Side-chain swaps in a nanobody against FlbT

The target is the flagellar biosynthesis repressor FlbT from Alphaproteobacteria.

Target sequence: MQIHLKRGEKIYLNGAVVRVDRRTSLEFLNDVDFLLENHVIQAEEANTPLKQLYFVVQTMLIDPANSGITLELFKHLLCRTSDALDSRELLTALEGASRKVSEGRYFDALRLLRGAFGLEKQLMEARGANEGMAS

Starting nanobody, numbered sequentially along the chain: QVQLVESGGGLVQPGGSLRLSCAASGFHLVLHPMIWVRQAPGKGPEWIATIFNGGSSNRDDSTKGRFTISRDNAKNTLYLQMTSLKPEDTALYYCARLNSPPDDEDYRGPGTQVTVSS

Co-folded model of the target and the binder:
Amino acid sequence: MQIHLKRGEKIYLNGAVVRVDRRTSLEFLNDVDFLLENHVIQAEEANTPLKQLYFVVQTMLIDPANSGITLELFKHLLCRTSDALDSRELLTALEGASRKVSEGRYFDALRLLRGAFGLEKQLMEARGANEGMAS
Amino acid sequence: QVQLVESGGGLVQPGGSLRLSCAASGFHLVLHPMIWVRQAPGKGPEWIATIFNGGSSNRDDSTKGRFTISRDNAKNTLYLQMTSLKPEDTALYYCARLNSPPDDEDYRGPGTQVTVSS
């Protein structure tokens, strides 16, 4: 896998935080857990169930020493979110993310969750539109 | 400077109640997910409860709904309401701020001791 970093951009890799001082390309020759700065969500953005799950998984990646505590939170949030959803596509993404987290593959879990943000947004907008049209 | 200070611990009989407080300074609690953690002697740390920026909260199933996290944004203080306390709840309880990548600060308080004994 090849990734491109802009000058000053950060990457989180195996508990290290690396910043490049110029435009750089990296090629990973094997599977590694990493998080690019532009894929980070901020605390303020963790305002939906999937984004809260994302934030918890990204915390496990950047702070692996405390991943046991954060894993307990993840399992609870996952269960609560799954119980509230009717979307088969979202539930499939959550199941996949859960499996990746249990394998310690946090990057893959984040990718699955991020891929589902669009559908979550659509479903929340559809729910809000139906409620707003109630007359 | 970020600081978290817990209080409200102490000796309590089984079945009793306590409210733990976590006073925050140097940042606004409403802007960060906050977590309560406990650590019993000879055991690893255990997640108890989390509250997110929007007010949604989560708690560990092992407490069977006996513990509730809340916050008072005006006082910039996080709370853990504990009821029906049991001897196995004896631990050091501390609050912490969940990390985010642009905020590399991993702040926790020194903790407050809760001892449940007859």
């Amino acid at each position: 896998m090849q990734i491109h970093l802009k000058r000053g951009e950060k990457i989180y890799l195996n508990g290290a935080v690396v910043r490049v001082d110029r435009r750089t390309s990296l090629e990973f020759l094997n599977d590694v857990d990493f998080l690019l700065e532009n894929h980070v969500i901020q605390a303020e953005e963790a305002n939906t169930p999937l984004k809260q799950l994302y934030f918890v998984v990204q915390t496990m990646l950047i702070d692996p020493a405390n991943s046991g505590i954060t894993l307990e939170l993840f399992k609870h949030l996952l269960c609560r979110t799954s119980d509230a959803l009717d979307s088969r596509e979202l539930l499939t993404a959550l199941e996949g993310a859960s499996r990746k987290v249990s394998e310690g593959r946090y990057f893959d879990a984040l990718r699955l969750l991020r891929g589902a943000f669009g559908l979550e947004k659509q479903l929340m907008e559809a729910r809000g539109a139906n409620e707003g049209m109630a007359s | 400077q970020v600081q978290l200070v817990e209080s409200g611990g102490g000796l309590v009989q089984p079945g009793g109640s306590l409210r733990l407080s976590c006073a925050a300074s140097g940042f606004h609690l409403v802007l960060h997910p906050m977590i309560w953690v406990r650590q019993a002697p000879g055991k690893g740390p255990e997640w108890i409860a989390t509250i997110f920026n929007g007010g949604s909260s989560n708690r560990d199933d092992s407490t069977k709904g006996r513990f509730t996290i809340s916050r008072d944004n005006a006082k910039n203080t996080l709370y853990l309401q504990m009821t029906s306390l049991k001897p196995e709840d004896t631990a050091l309880y501390y609050c912490a701020r969940l990390n985010s990548p642009p905020d590399d600060e991993d702040y926790r308080g020194p903790g407050t001791q809760v001892t449940v004994s007859s």

Every structure and binding outcome here is a computer prediction, and none has been measured in an experiment.

What does S57Y do in the nanobody's CDR2? It scores far above the start and becomes the best design so far. The serine offers only a backbone hydrogen bond to target R80, whereas tyrosine hydrogen-bonds to target Q52 and lies against Q52, H76 and L77. Binder S56 and N58 give up contacts, while binder R59 gains a salt bridge to target E72. A broad ring with a polar tip seems well matched to this partly greasy, partly polar helical surface.

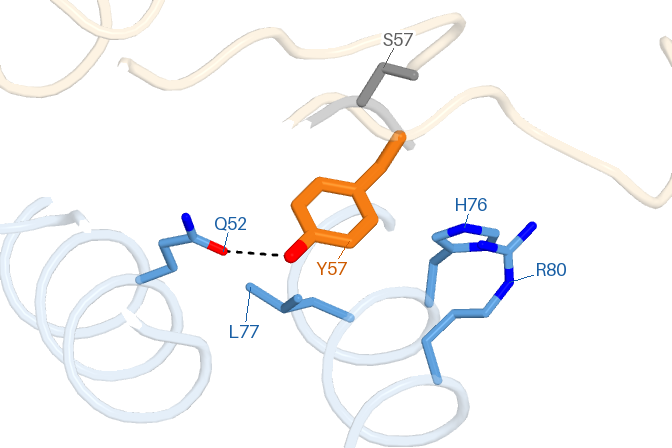
S57Y, with the old side chain in gray, the new one in orange, and target Q52, H76, L77 and R80 in blue. Throughout, dashed lines are the polar contacts of just the one model drawn; only those that persist from model to model count as bonds in the text.

How about T50G, at the start of CDR2? This design underperforms in silico by a wide margin. Threonine rests on target L73, and glycine has no side chain to fill that space. Binder Y57 shifts away from target Q52 toward L73 and R80, and framework W47 loses its backbone hydrogen bond to target E72, so one small contact may help seat its neighbors.

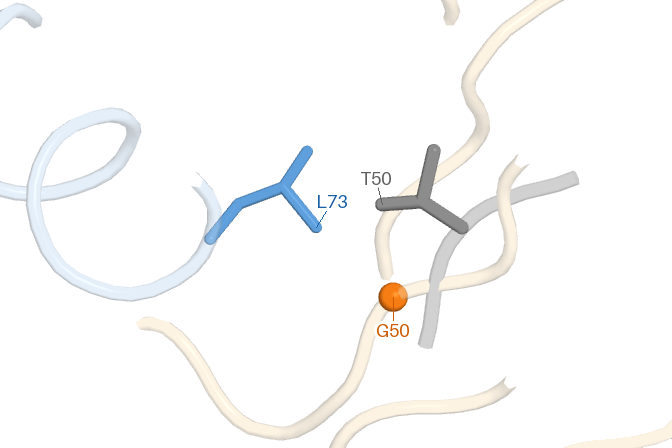
T50G beside target L73.

What happens with F52H, also in CDR2? It falls far below the best design so far. Phenylalanine sits against target A46 and Q52, but with histidine the nanobody has no reliable predicted placement. The smaller, more polar ring may cover that patch poorly.

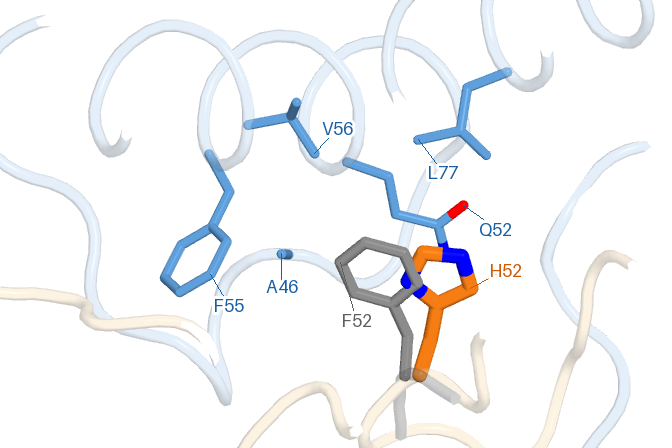
F52H among target A46, Q52, F55, V56 and L77.

And F52D together with the CDR3 swaps L98D and N99K? The trio underperforms badly, leaving the arrangement of the complex uncertain. Besides removing the ring at 52, it puts charges where binder L98 and N99 lean on target F55. Burying charge is usually costly, though no single swap can be blamed here.

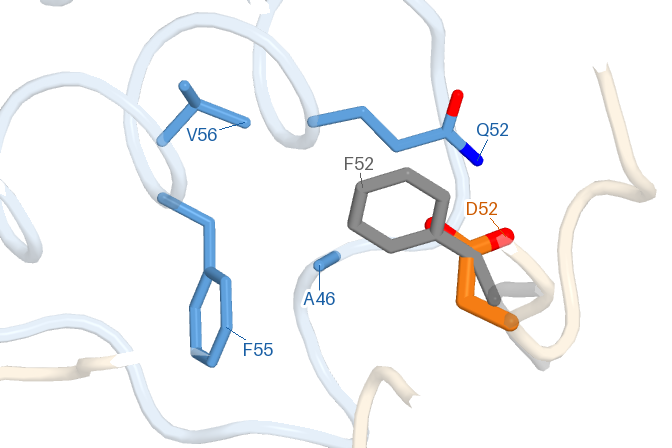
F52D, superimposed on the earlier pose, with target A46, Q52, F55 and V56.

How do L31F, Y57G and N99K fare, one in each CDR? They score far below the best design so far, and no trustworthy pose emerges. Binder L31 only grazes target A43 and E44, while Y57 and N99 make firmer contacts. Losing the tyrosine ring is a plausible cause, but this design does not isolate it.

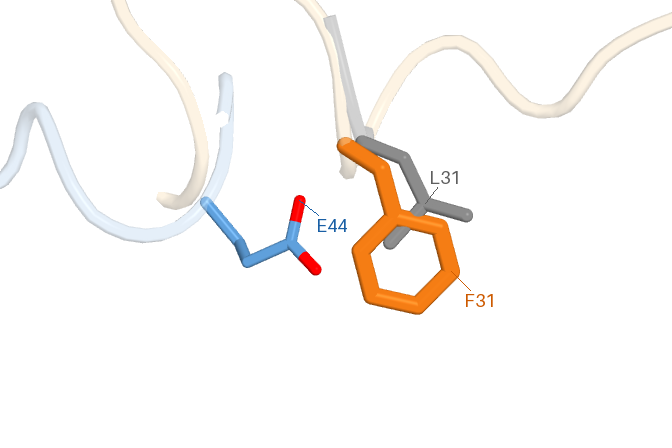
L31F near target E44, with the variant overlaid on the earlier pose.

What of F52W and N58R in CDR2, combined with L98N in CDR3? The result is a large drop. The swaps enlarge the ring facing target A46 and Q52, add positive charge near target H76 and R80, and replace the leucine on target F55 with an amide. Any of these could hurt, and the modelled complex is too uncertain to say which does.

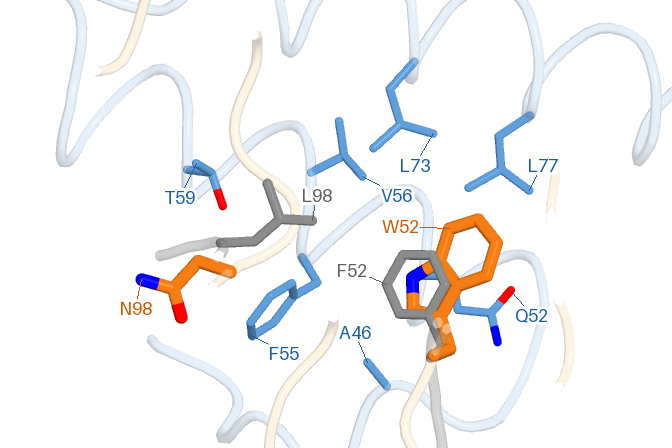
F52W and L98N placed on the earlier pose, with target residues including Q52, F55 and T59.

Where does Y57R rank? Arginine at this CDR2 position heavily underperforms tyrosine. The ring's contacts with target Q52, H76 and L77 give way to a backbone hydrogen bond to R80, much as with serine. Several of the start's hydrogen bonds return, but binder R59 loses its salt bridge. A long, flexible side chain apparently cannot stand in for the ring.

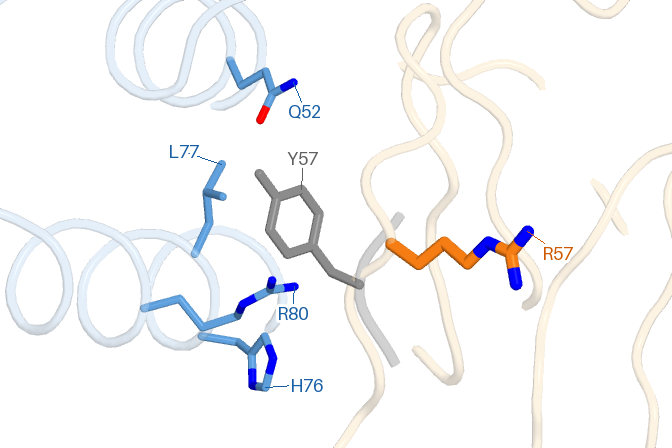
Y57R with target Q52, H76, L77 and R80.

What if CDR2 takes T50V, F52H and N53H at once? This design scores far below the best design so far and cannot be placed with confidence. Before the swaps, binder T50 meets target L73, F52 meets target A46 and Q52, and N53 skims target E44. F52H alone causes a large drop, so this says little about the other two.

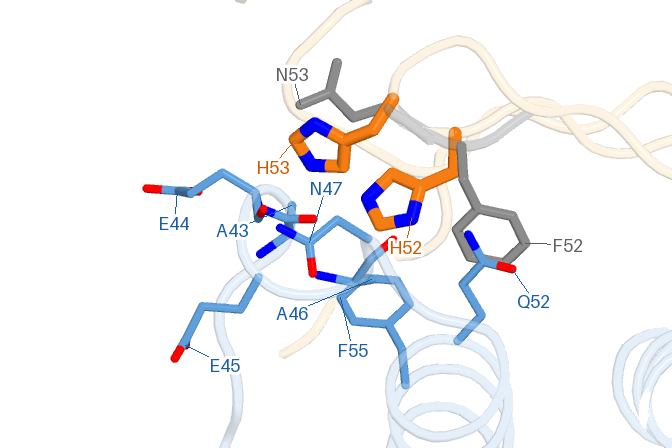
F52H and N53H overlaid on the earlier pose, near target residues including E44, A46 and Q52.

Does N58S in CDR2 make a difference? It scores about level and is not kept. Asparagine only brushes target H76 and R80, and serine makes a backbone hydrogen bond to H76. Neither side chain appears to contribute much.

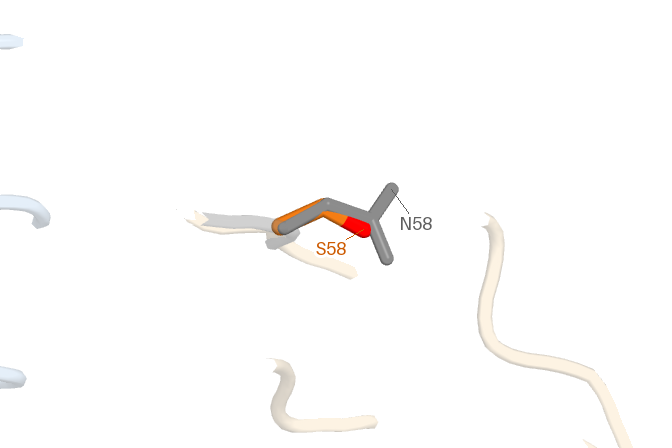
N58S, with no target residue near enough to draw.

What comes of L31D in CDR1 with G54I and N58D in CDR2? Together they outperform the best design so far in silico, and all three are carried forward. Binder I54 makes a backbone hydrogen bond to target Q52, which glycine hardly reaches, and binder D58 turns a faint contact with target H76 into another. Position 31 stays marginal beside target A43, while binder Y57 adds packing against target R80. A better-seated CDR2 could explain the gain, but the credit cannot be divided among the swaps.

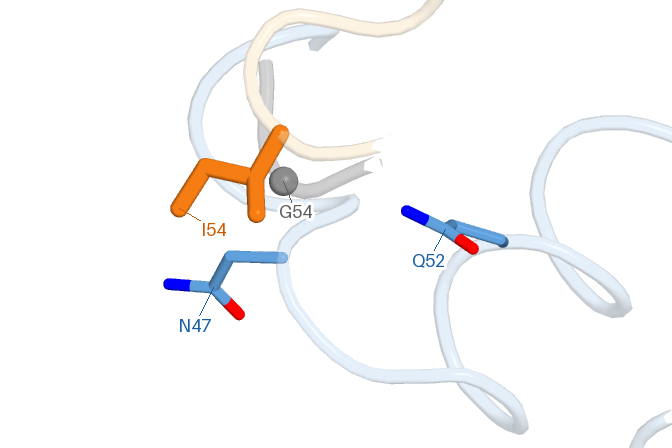
G54I next to target N47 and Q52.

How does Y57E do in this new CDR2? It scores below the best design so far. Tyrosine's hydrogen bond to target Q52 and its packing along H76, L77 and R80 disappear, and glutamate finds no lasting partner, even with R80 on that surface. Binder I54, R59 and L98 lose contacts too, suggesting that the ring steadies more than its own site.

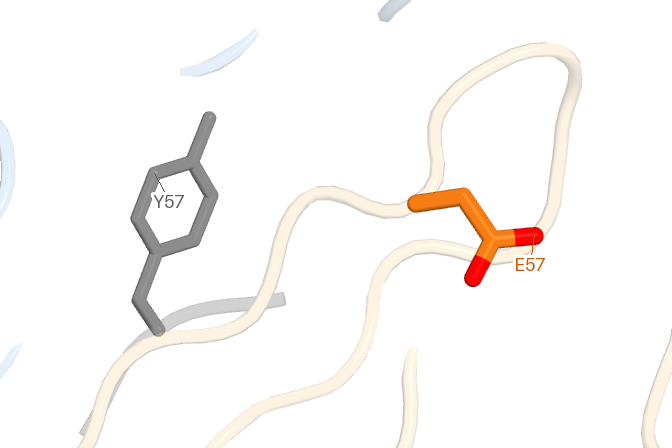
Y57E, with the old binder superimposed on the new pose and no target residue within drawing range.

What about P33R in CDR1 with N99L and S100F in CDR3? The combination underperforms by a large margin. Beforehand, binder P33 lies against target A43 and F55, N99 contacts target F55 and T59, and S100 just reaches target I62 and D63. The bulkier residues may crowd this area, but without a dependable pose there are no new contacts to explain the drop.

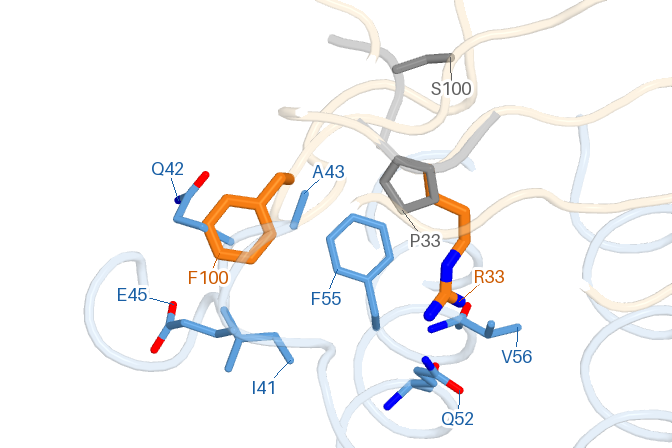
S100F and P33R set on the earlier pose, with target residues including Q42, A43 and F55.

What does P101W bring to CDR3? It scores above the best design so far and takes its place. The proline, although it touches the target in the starting design, has no consistent contact by this stage. Tryptophan spreads across the target's strand residues K10, I11, Y12 and V17, along with L35, L36, E37 and V40. Binder S100 also gains a hydrogen bond to target Q42, and binder P102 settles against target Y12. The large indole ring probably helps by covering a mostly hydrophobic patch.

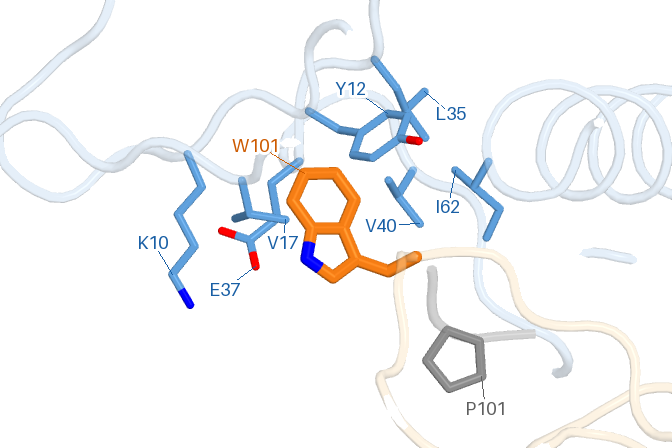
P101W, with the old binder overlaid on the new pose, among target residues including Y12, V17, L35 and V40.

And Y107E, at the far end of CDR3? The ranking is essentially unchanged, so tyrosine stays. It has no regular contact with the target, while glutamate comes close to the like-charged target D63. Any repulsion seems minor, perhaps because water screens it.

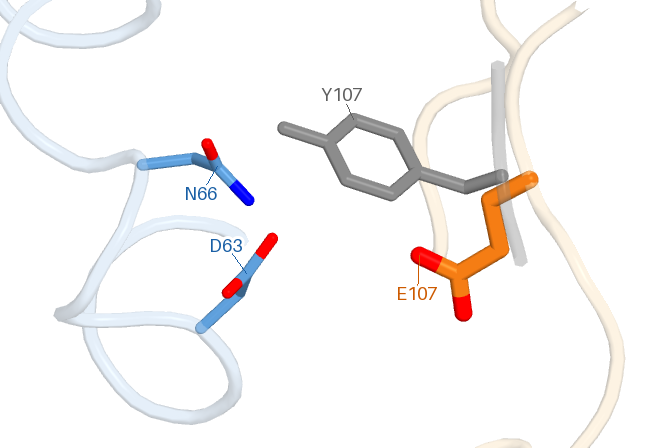
Y107E near target D63 and N66.

How does T50I compare, back in CDR2? It roughly ties with the best design so far, and threonine is retained. Both side chains press on target L73. Binder F52 picks up target L77, while binder W47 loses its hydrogen bond to target E72. Set beside the glycine result, this suggests that filling the space matters more than having a hydroxyl.

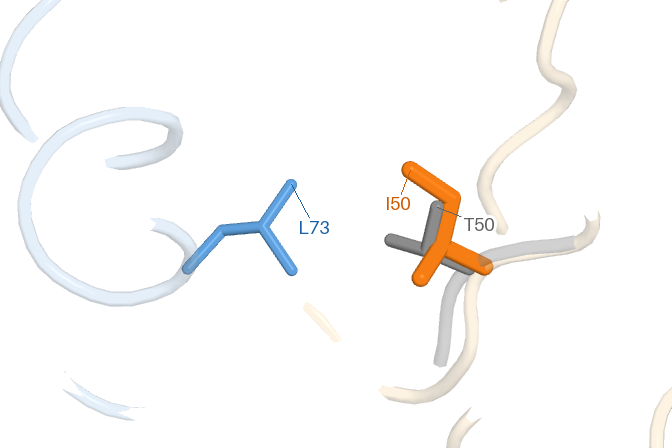
T50I beside target L73.

What follows from P33W in CDR1? The design underperforms in silico. Proline now touches only target F55, whereas tryptophan also reaches A43, A46, Q52, V56, L73 and L77. However, binder F52 loses target A46, and binder I54 loses its hydrogen bond to target Q52. The indole seems to compete for surface that CDR2 already uses, so more contacts need not mean a better fit.

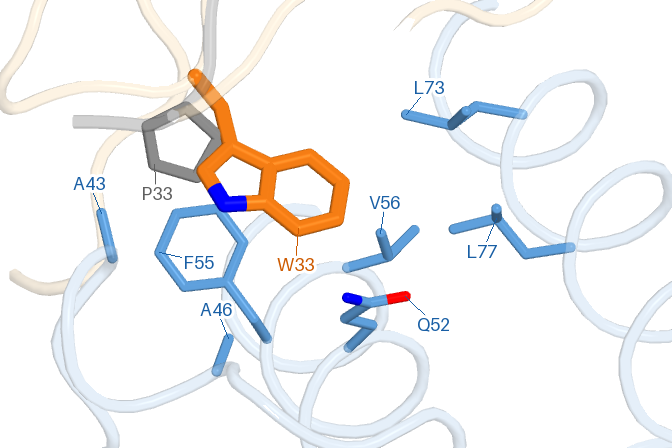
P33W among target A43, A46, Q52, F55, V56, L73 and L77.

The best design overall carries L31D, G54I, S57Y, N58D and P101W. It scores far above the start, and its interface is predicted with confidence.

Final sequence: QVQLVESGGGLVQPGGSLRLSCAASGFHLVDHPMIWVRQAPGKGPEWIATIFNIGSYDRDDSTKGRFTISRDNAKNTLYLQMTSLKPEDTALYYCARLNSWPDDEDYRGPGTQVTVSS

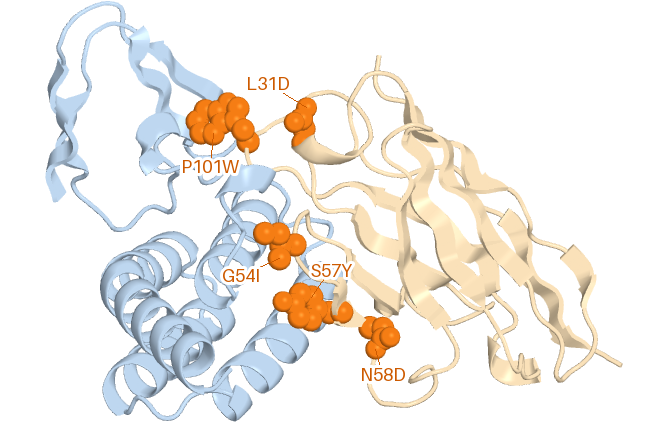
The final complex, with the target in pale blue, the binder in pale orange, and side chains that differ from the start as orange spheres.

Against FlbT, the predictions favor aromatic side chains at three binder positions: tyrosine at 57 across target Q52, L77 and R80, phenylalanine at 52 against target A46 and Q52, and tryptophan at 101 on the patch around target Y12 and V17. They also favor a compact proline at 33 on target F55 and a branched side chain, threonine or isoleucine, at 50 on target L73. Binder D31, I54 and D58 are favored as a set, while positions 58 and 107 each tolerate a lone swap.

The modelled interface also rests on binder L98 and N99 by target F55 and T59, on the salt bridge from binder R59 to target E72, and on framework V37, P45 and W47 along the target helix from I69 to H76, though none of these is varied alone. The predictions argue against trading the rings at 52 and 57 for smaller or charged residues, emptying position 50, or putting bulk at 33. Charged or polar replacements at 98 deserve caution too, although they appear only alongside other swaps.